# Shaping a helical minibinder against a PemK/MazF toxin

A tyrosine sits in a loop of the target, offering an aromatic ring among charged neighbors. The target is a bacterial PemK/MazF family toxin from a type II toxin-antitoxin system, and its partner here is a 75-residue minibinder.

Target sequence: MKRGDIIKAISAKEYGKPRPSLVVQANSFEGLKSVVICPLTSDLLESSDIRLRIEPNARNGLRLPSNIMIDKVSTIPRARCREVIGKVDELTLERVAANLSLLLGLGD

Starting binder: MSKYEEVVAEFEKGAEFVKKLKDPKLKRAYKKFMYEEAKKVGEGDEILSEKLQDRADSIDDELDDAFEGVDEENQ

Co-folded model of the target and the binder:
Amino acid sequence: MKRGDIIKAISAKEYGKPRPSLVVQANSFEGLKSVVICPLTSDLLESSDIRLRIEPNARNGLRLPSNIMIDKVSTIPRARCREVIGKVDELTLERVAANLSLLLGLGD
Amino acid sequence: MSKYEEVVAEFEKGAEFVKKLKDPKLKRAYKKFMYEEAKKVGEGDEILSEKLQDRADSIDDELDDAFEGVDEENQ
């Protein structure tokens, strides 16, 4: 698992399904037992200025147009990370990093 | 109206009722109902099931927000 991979992540929620999630953790921290991710949703009716639209393609492995939920960045145990289904391109990673910086107030 | 739109309309209609009553037990039961219904309706249609479950996640978040002040409410 590397930064930019889209993985299936198992939610701790009682009724949740495995969800596509973008790994945003820097690769130098791959020794940690936790992984930092942004979950994806196909629910485009729920929107926010911070979320980023991503279209399915052969490289990312998505089946539905989705939003990357920057506002729900979180950690999960590495044991809850399932298969890698694809990866995003470098431009997407740059946009995600910019929006994470905004969310976290790093440009204040 | 697509099957997705029909089920979403029903989910949203019920969610408005749950918000009005502000009963935490009903909220939990409604969450379970939405996920079970999304899986039932989407049986044999992984795309429909995924979209309905993702919409149910959003509605669950809205219900959580609406219940934020429940413990502070005077009954």

Every structure here is computed, and each change in binding is a model's judgment of the interface, with nothing measured.

At the start, the binder's helix 2 rests on that tyrosine, target Tyr15. Helix 3 meets the target's basic Lys13, Lys17, Arg19, Arg63 and Lys72, along with Ser42, Asp43, Glu46 and Leu64. All swaps are in the binder. Each mutant is compared with the parent, the best design so far, and its swaps are kept only if it ranks better.

## Helix 3 beside target Asp43 and Glu46

The first mutant is p.Asp61Ser + p.Glu62Leu. Binder Asp61 forms a salt bridge with target Lys72, while Glu62 lies near the like charge of target Glu46. The pair ranks far worse, and no reliable bound arrangement emerges. Losing the bridge may outweigh any relief from repulsion, but the two effects cannot be separated.

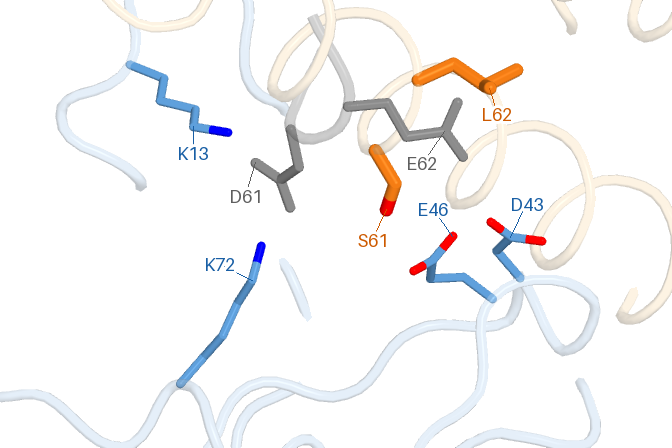
The p.Asp61Ser + p.Glu62Leu mutant is laid onto the parent's pose, with old side chains gray, new ones orange, and target Lys13, Asp43, Glu46 and Lys72 blue. Each close-up shows one of several predicted models, with close polar atoms joined by dashes; some don't hold up in repeat predictions, and the text doesn't count them.

In p.Ser58Thr, the original serine hydrogen-bonds to target Asp43 and rests against target Glu46. The swap is predicted to improve binding, and this mutant becomes the parent. Threonine makes the same contacts, so they do not explain the gain; its extra methyl group may help hold the hydroxyl in position.

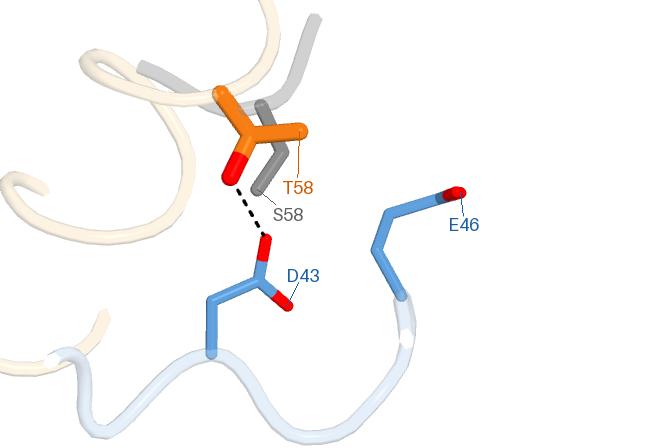
The p.Ser58Thr swap is shown beside target Asp43 and Glu46.

## Around target Tyr15, Arg63 and Leu64

Next comes p.Tyr35Lys + p.Glu46Tyr. Binder Tyr35 lies against target Tyr15 and Gly16, and binder Glu46 pairs with target Arg63. This mutant ranks far worse and cannot be placed on the target with confidence. It gives up both an aromatic contact and a charge pair, and either loss could be responsible.

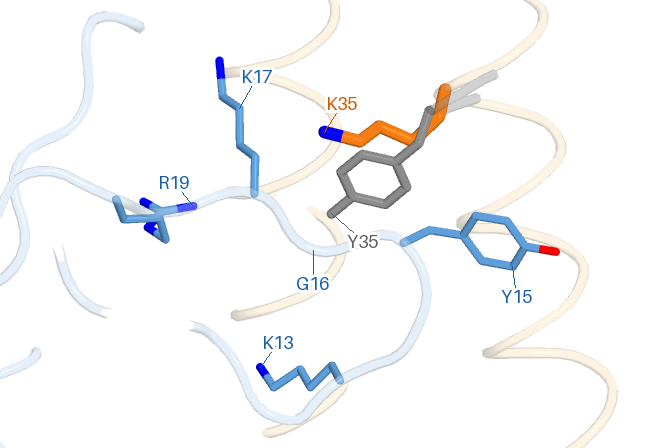
Here p.Tyr35Lys appears with target Tyr15, Gly16 and nearby basic residues.

The mutant p.Tyr35Ala + p.Lys51Arg changes the same tyrosine along with a lysine that leans on target Leu64. It is predicted to impair binding. Arg51 still meets Leu64, while Ala35 touches target Tyr15 but no longer Gly16. The missing ring is a plausible cause, although neither swap is tested alone.

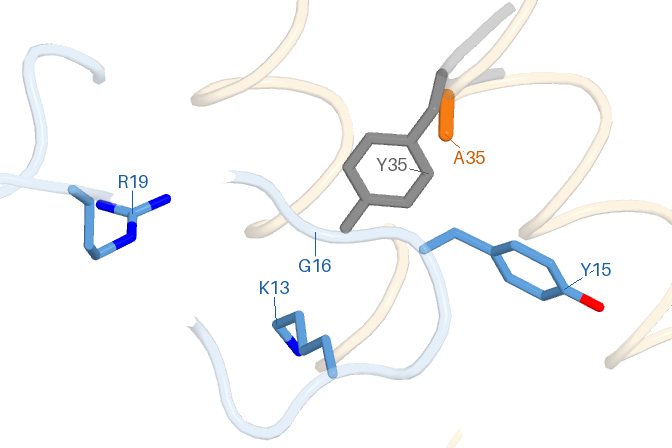
Target Lys13, Tyr15, Gly16 and Arg19 are drawn around p.Tyr35Ala.

Binder Lys31 also rests on target Tyr15, and p.Lys31Leu gives it a branched, nonpolar replacement. The mutant ranks worse. Leucine still reaches Tyr15, but binder Arg28 loses a salt bridge to target Glu14. Target Lys13 also parts from binder Asp57 and Asp61, gaining a bridge to Asp60. The swap seems to shift how both helices sit.

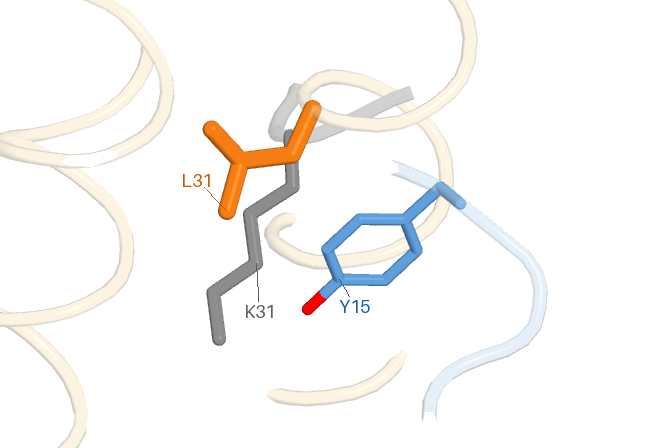
The p.Lys31Leu swap is shown against target Tyr15.

## The edge at target Leu45

With p.Tyr4Phe, a hydroxyl is removed from a helix 1 residue that only grazes target Asp43 and Leu45. Predicted binding is greatly impaired, and the binder's placement becomes uncertain. Such faint contacts do not explain the drop; perhaps the hydroxyl supports the binder's own fold.

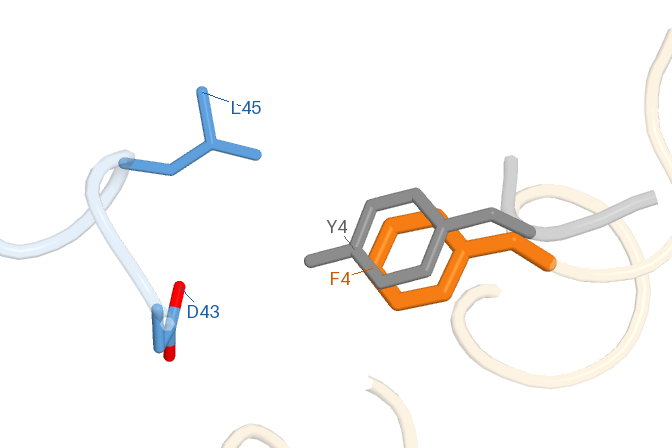
Target Asp43 and Leu45 are drawn near p.Tyr4Phe.

In p.Val8Met + p.Arg55Val, the old valine just brushes target Leu45, while the arginine lies against it and bridges to target Asp43. The combination ranks far worse, yielding no dependable model of the complex. Valine cannot replace the salt bridge and suits helices less well, though the larger methionine may also contribute.

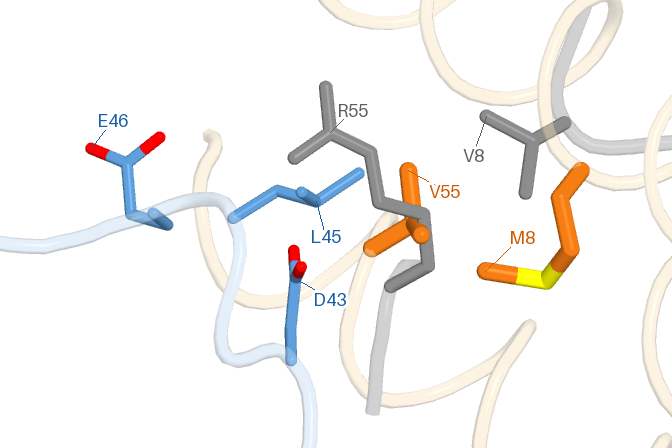
Both swaps of p.Val8Met + p.Arg55Val appear with target Asp43, Leu45 and Glu46.

## The target loop from Lys13 to Arg19

Binder Gln53 lies against target Lys17, and p.Gln53Phe puts an aromatic ring there. The mutant ranks better and becomes the parent. Phe53 keeps the contact, and hydrogen bonds appear from binder Arg28 to target Tyr15 and from binder Ser49 to Lys17, although binder Arg55 leaves target Leu45. The ring probably offers a broader surface to the hydrocarbon stem of the lysine.

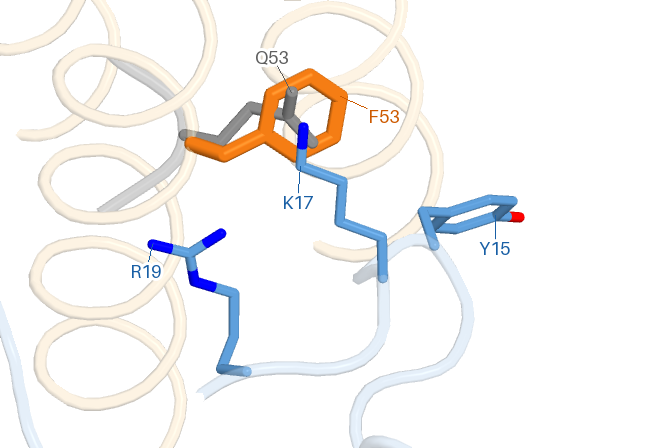
The p.Gln53Phe swap is shown with target Tyr15, Lys17 and Arg19.

The pair p.Tyr35Gln + p.Asp60Glu alters the tyrosine on target Tyr15 and Gly16 and an aspartate now resting on target Lys13. It is predicted to impair binding severely. Glu60 gains a salt bridge to Lys13, but Gln35 reaches only Tyr15. Binder Arg28 also loses target Glu14, and binder Asp57 loses Lys13. Removal of the ring is again a suspect, though the longer acid could share the blame.

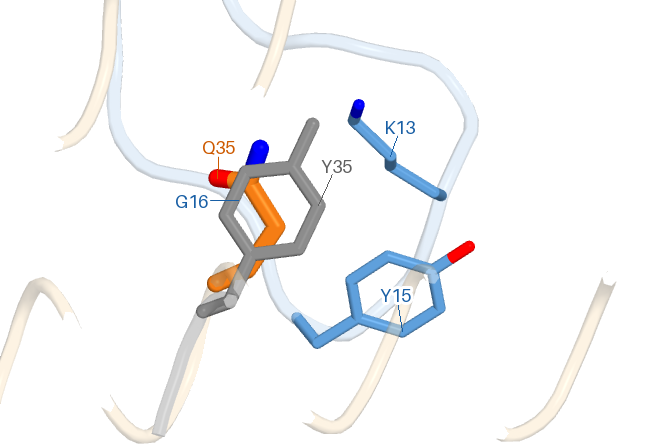
Here p.Tyr35Gln sits beside target Lys13, Tyr15 and Gly16.

The single swap p.Asp60Phe replaces that same aspartate beside target Lys13. It ranks far worse. Phe60 finds no stable partner, and although binder Asp54 picks up target Thr41, binder Arg28 loses its bonds to target Glu14 and Tyr15, and binder Lys31 slips off Tyr15. A bulky ring here appears to unsettle helix 2 as well.

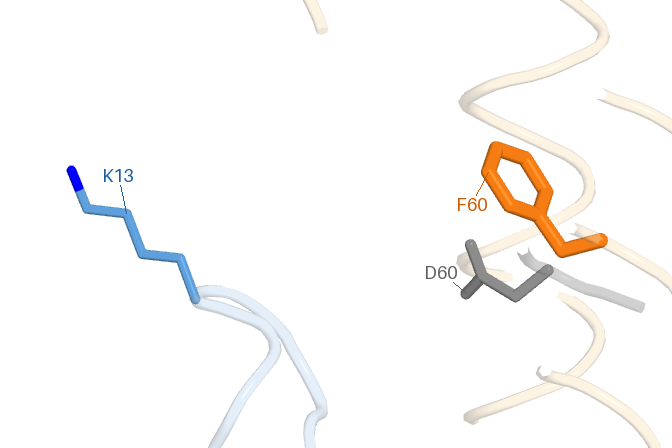
Target Lys13 is drawn next to p.Asp60Phe.

## The basic patch of target Lys17, Arg19 and Arg63

Now p.Glu46Tyr is tried alone, removing the binder's salt bridge to target Arg63. The ranking is essentially unchanged, so the parent stays. Tyr46 lies against Arg63, and binder Glu50 gains a bridge to target Lys17, while binder Ser49 and Lys51 lose their contacts. Gains and losses may cancel. This points to p.Tyr35Lys as the harmful half of the earlier pair, though the parent has since changed.

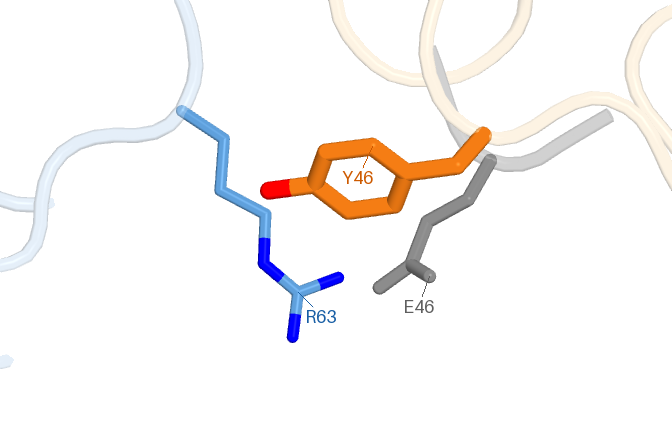
The p.Glu46Tyr swap is shown with target Arg63.

In p.Asp23Ser + p.Glu50Asp, the first residue lies in a binder loop without a lasting target contact, and the second touches target Leu64. Predicted binding improves, and both swaps pass into the parent. Ser23 remains unengaged, but Asp50 forms salt bridges with target Lys17, Arg19 and Arg63, and binder Phe53 now reaches target Gly16 too. The shorter acid seems to fit this basic cluster well, although its effect is not isolated.

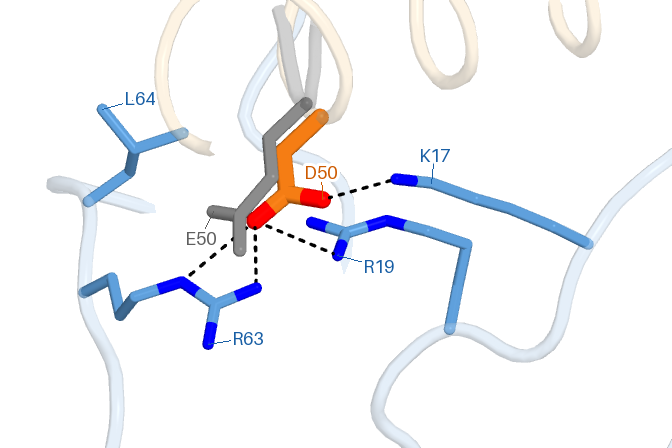
Target Lys17, Arg19, Arg63 and Leu64 surround p.Glu50Asp.

## Target Glu14 to Lys17 and the facing helices

Binder Arg28 bridges to target Glu14 and both hydrogen-bonds to and leans on target Tyr15. With p.Arg28Lys, the mutant ranks about level with the parent and is not kept. Lys28 retains only the salt bridge, which suggests that positive charge matters more here than the tyrosine contacts.

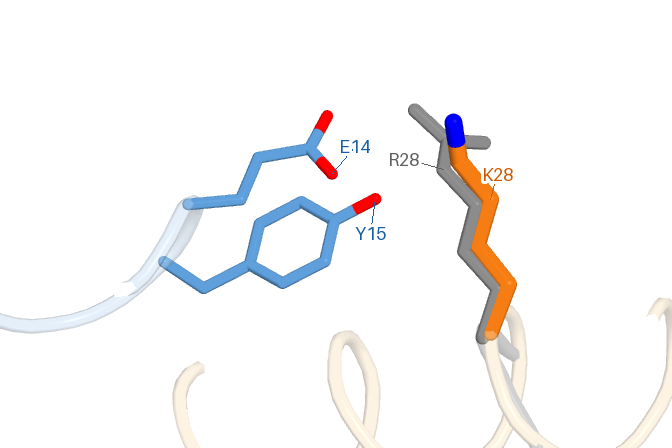
Here p.Arg28Lys appears with target Glu14 and Tyr15.

The reversal p.Phe53Gln takes away the ring covering target Gly16 and Lys17. It is predicted to impair binding sharply, leaving no trustworthy placement. This supports a packing role for the ring. Earlier parents dock with glutamine here, so the design may have become more dependent on phenylalanine as other positions changed.

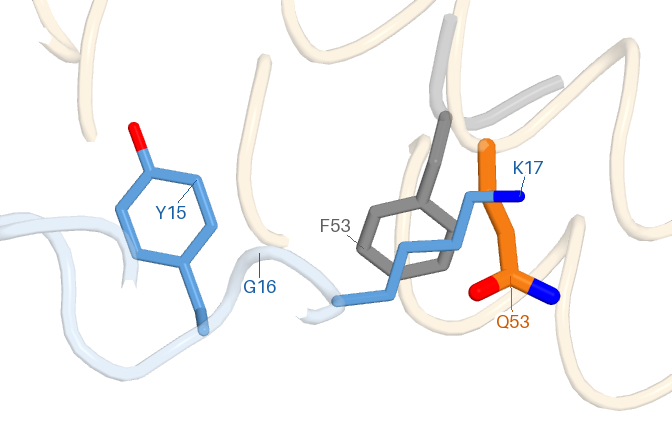
The p.Phe53Gln swap is shown beside target Tyr15, Gly16 and Lys17.

The mutant p.Ser49Glu + p.Thr58Ser changes a serine hydrogen-bonded to target Lys17 and the threonine that meets target Asp43 and Glu46. Predicted binding holds about steady, and the parent stands. Glu49 bridges to Lys17, Ser58 hydrogen-bonds to both target acids, and binder Glu46 settles against target Arg63. Either threonine's earlier advantage has faded or the new contacts offset its loss.

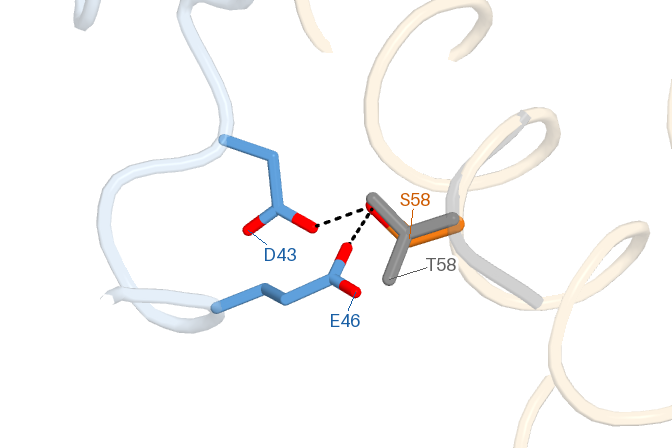
Target Asp43 and Glu46 are drawn with p.Thr58Ser.

With p.Ser49Asp, a shorter acid replaces the serine bonded to target Lys17. This mutant ranks much like the parent and is set aside. A salt bridge takes the place of the hydrogen bond, perhaps adding little because binder Glu46 and Asp50 already pair with that lysine.

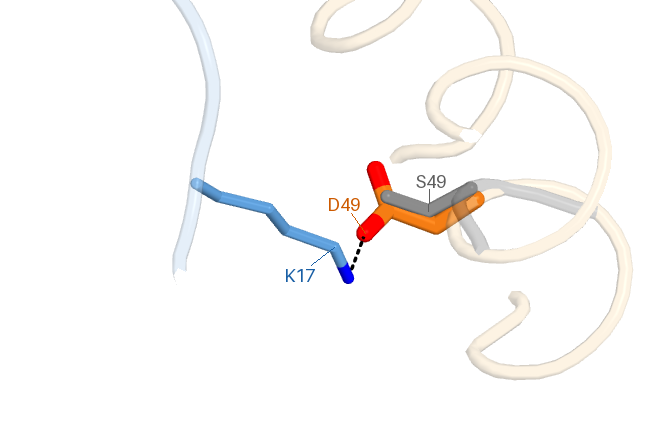
The p.Ser49Asp swap is shown next to target Lys17.

In p.Arg28Leu + p.Phe53Val, aliphatic side chains replace the arginine on target Glu14 and Tyr15 and the ring on target Gly16 and Lys17. The result ranks far worse. Leu28 makes no lasting contact, and Val53 touches only Lys17. Binder Lys31 and Ile47 also lose target Tyr15 and Arg63, respectively. The lost charge, the smaller packing surface or both could account for this.

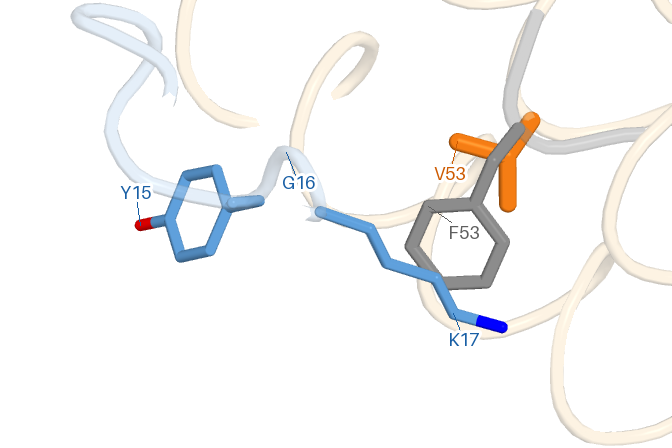
Here p.Phe53Val appears with target Tyr15, Gly16 and Lys17.

The swap p.Phe53Glu exchanges the ring over target Gly16 and Lys17 for an acid. It is predicted to impair binding greatly. Glu53 still lies against Lys17 and forms salt bridges with it and target Arg19, but the Gly16 contact disappears, as does the hydrogen bond from binder Arg28 to target Tyr15. Complementary charge apparently cannot stand in for a broad, flat side chain here.

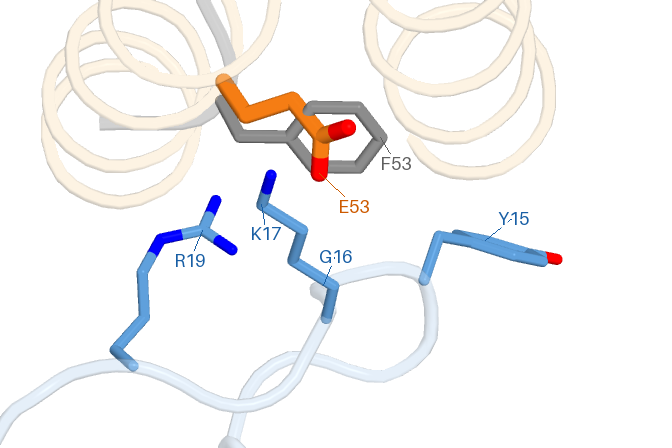
Target Tyr15, Gly16, Lys17 and Arg19 are drawn around p.Phe53Glu.

## The whole interface

The best design carries p.Asp23Ser + p.Glu50Asp + p.Gln53Phe + p.Ser58Thr. It ranks far better than the start, and its interface is predicted with confidence.

Final binder: MSKYEEVVAEFEKGAEFVKKLKSPKLKRAYKKFMYEEAKKVGEGDEILSDKLFDRADTIDDELDDAFEGVDEENQ

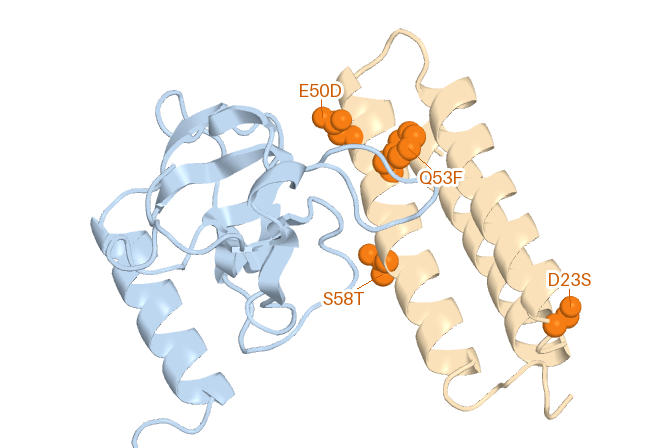
The final complex shows the target in pale blue and the binder in pale orange, with side chains that differ from the start as orange spheres.

The predictions favor a binder that covers the target's Tyr15, Gly16 and Lys17 with aromatic side chains. The evidence is clearest for phenylalanine at binder position 53. Tyr35 also looks important, since every mutant lacking it ranks lower, though each carries another swap. Nearby, the models prefer lysine to leucine at position 31 and accept either arginine or lysine at 28, opposite target Glu14.

Along helix 3, the favored design sets acids against the target's bases: Asp50 in the cluster of Lys17, Arg19 and Arg63, the untested Asp54 at Arg19 and Ser42, and Asp61 between Lys13 and Lys72. Binder Arg55 and a small hydroxyl-bearing residue at 58 engage target Asp43. Binder positions 46 and 49 appear more tolerant.

The predictions argue against a bulky ring at binder position 60, against trading the ring at 53 for a polar or charged side chain, and against removing the hydroxyl of binder Tyr4. Paired swaps also suggest caution with binder Arg55 and Asp61. Once target Lys17 has acidic partners, further acids around it bring no predicted gain in binding.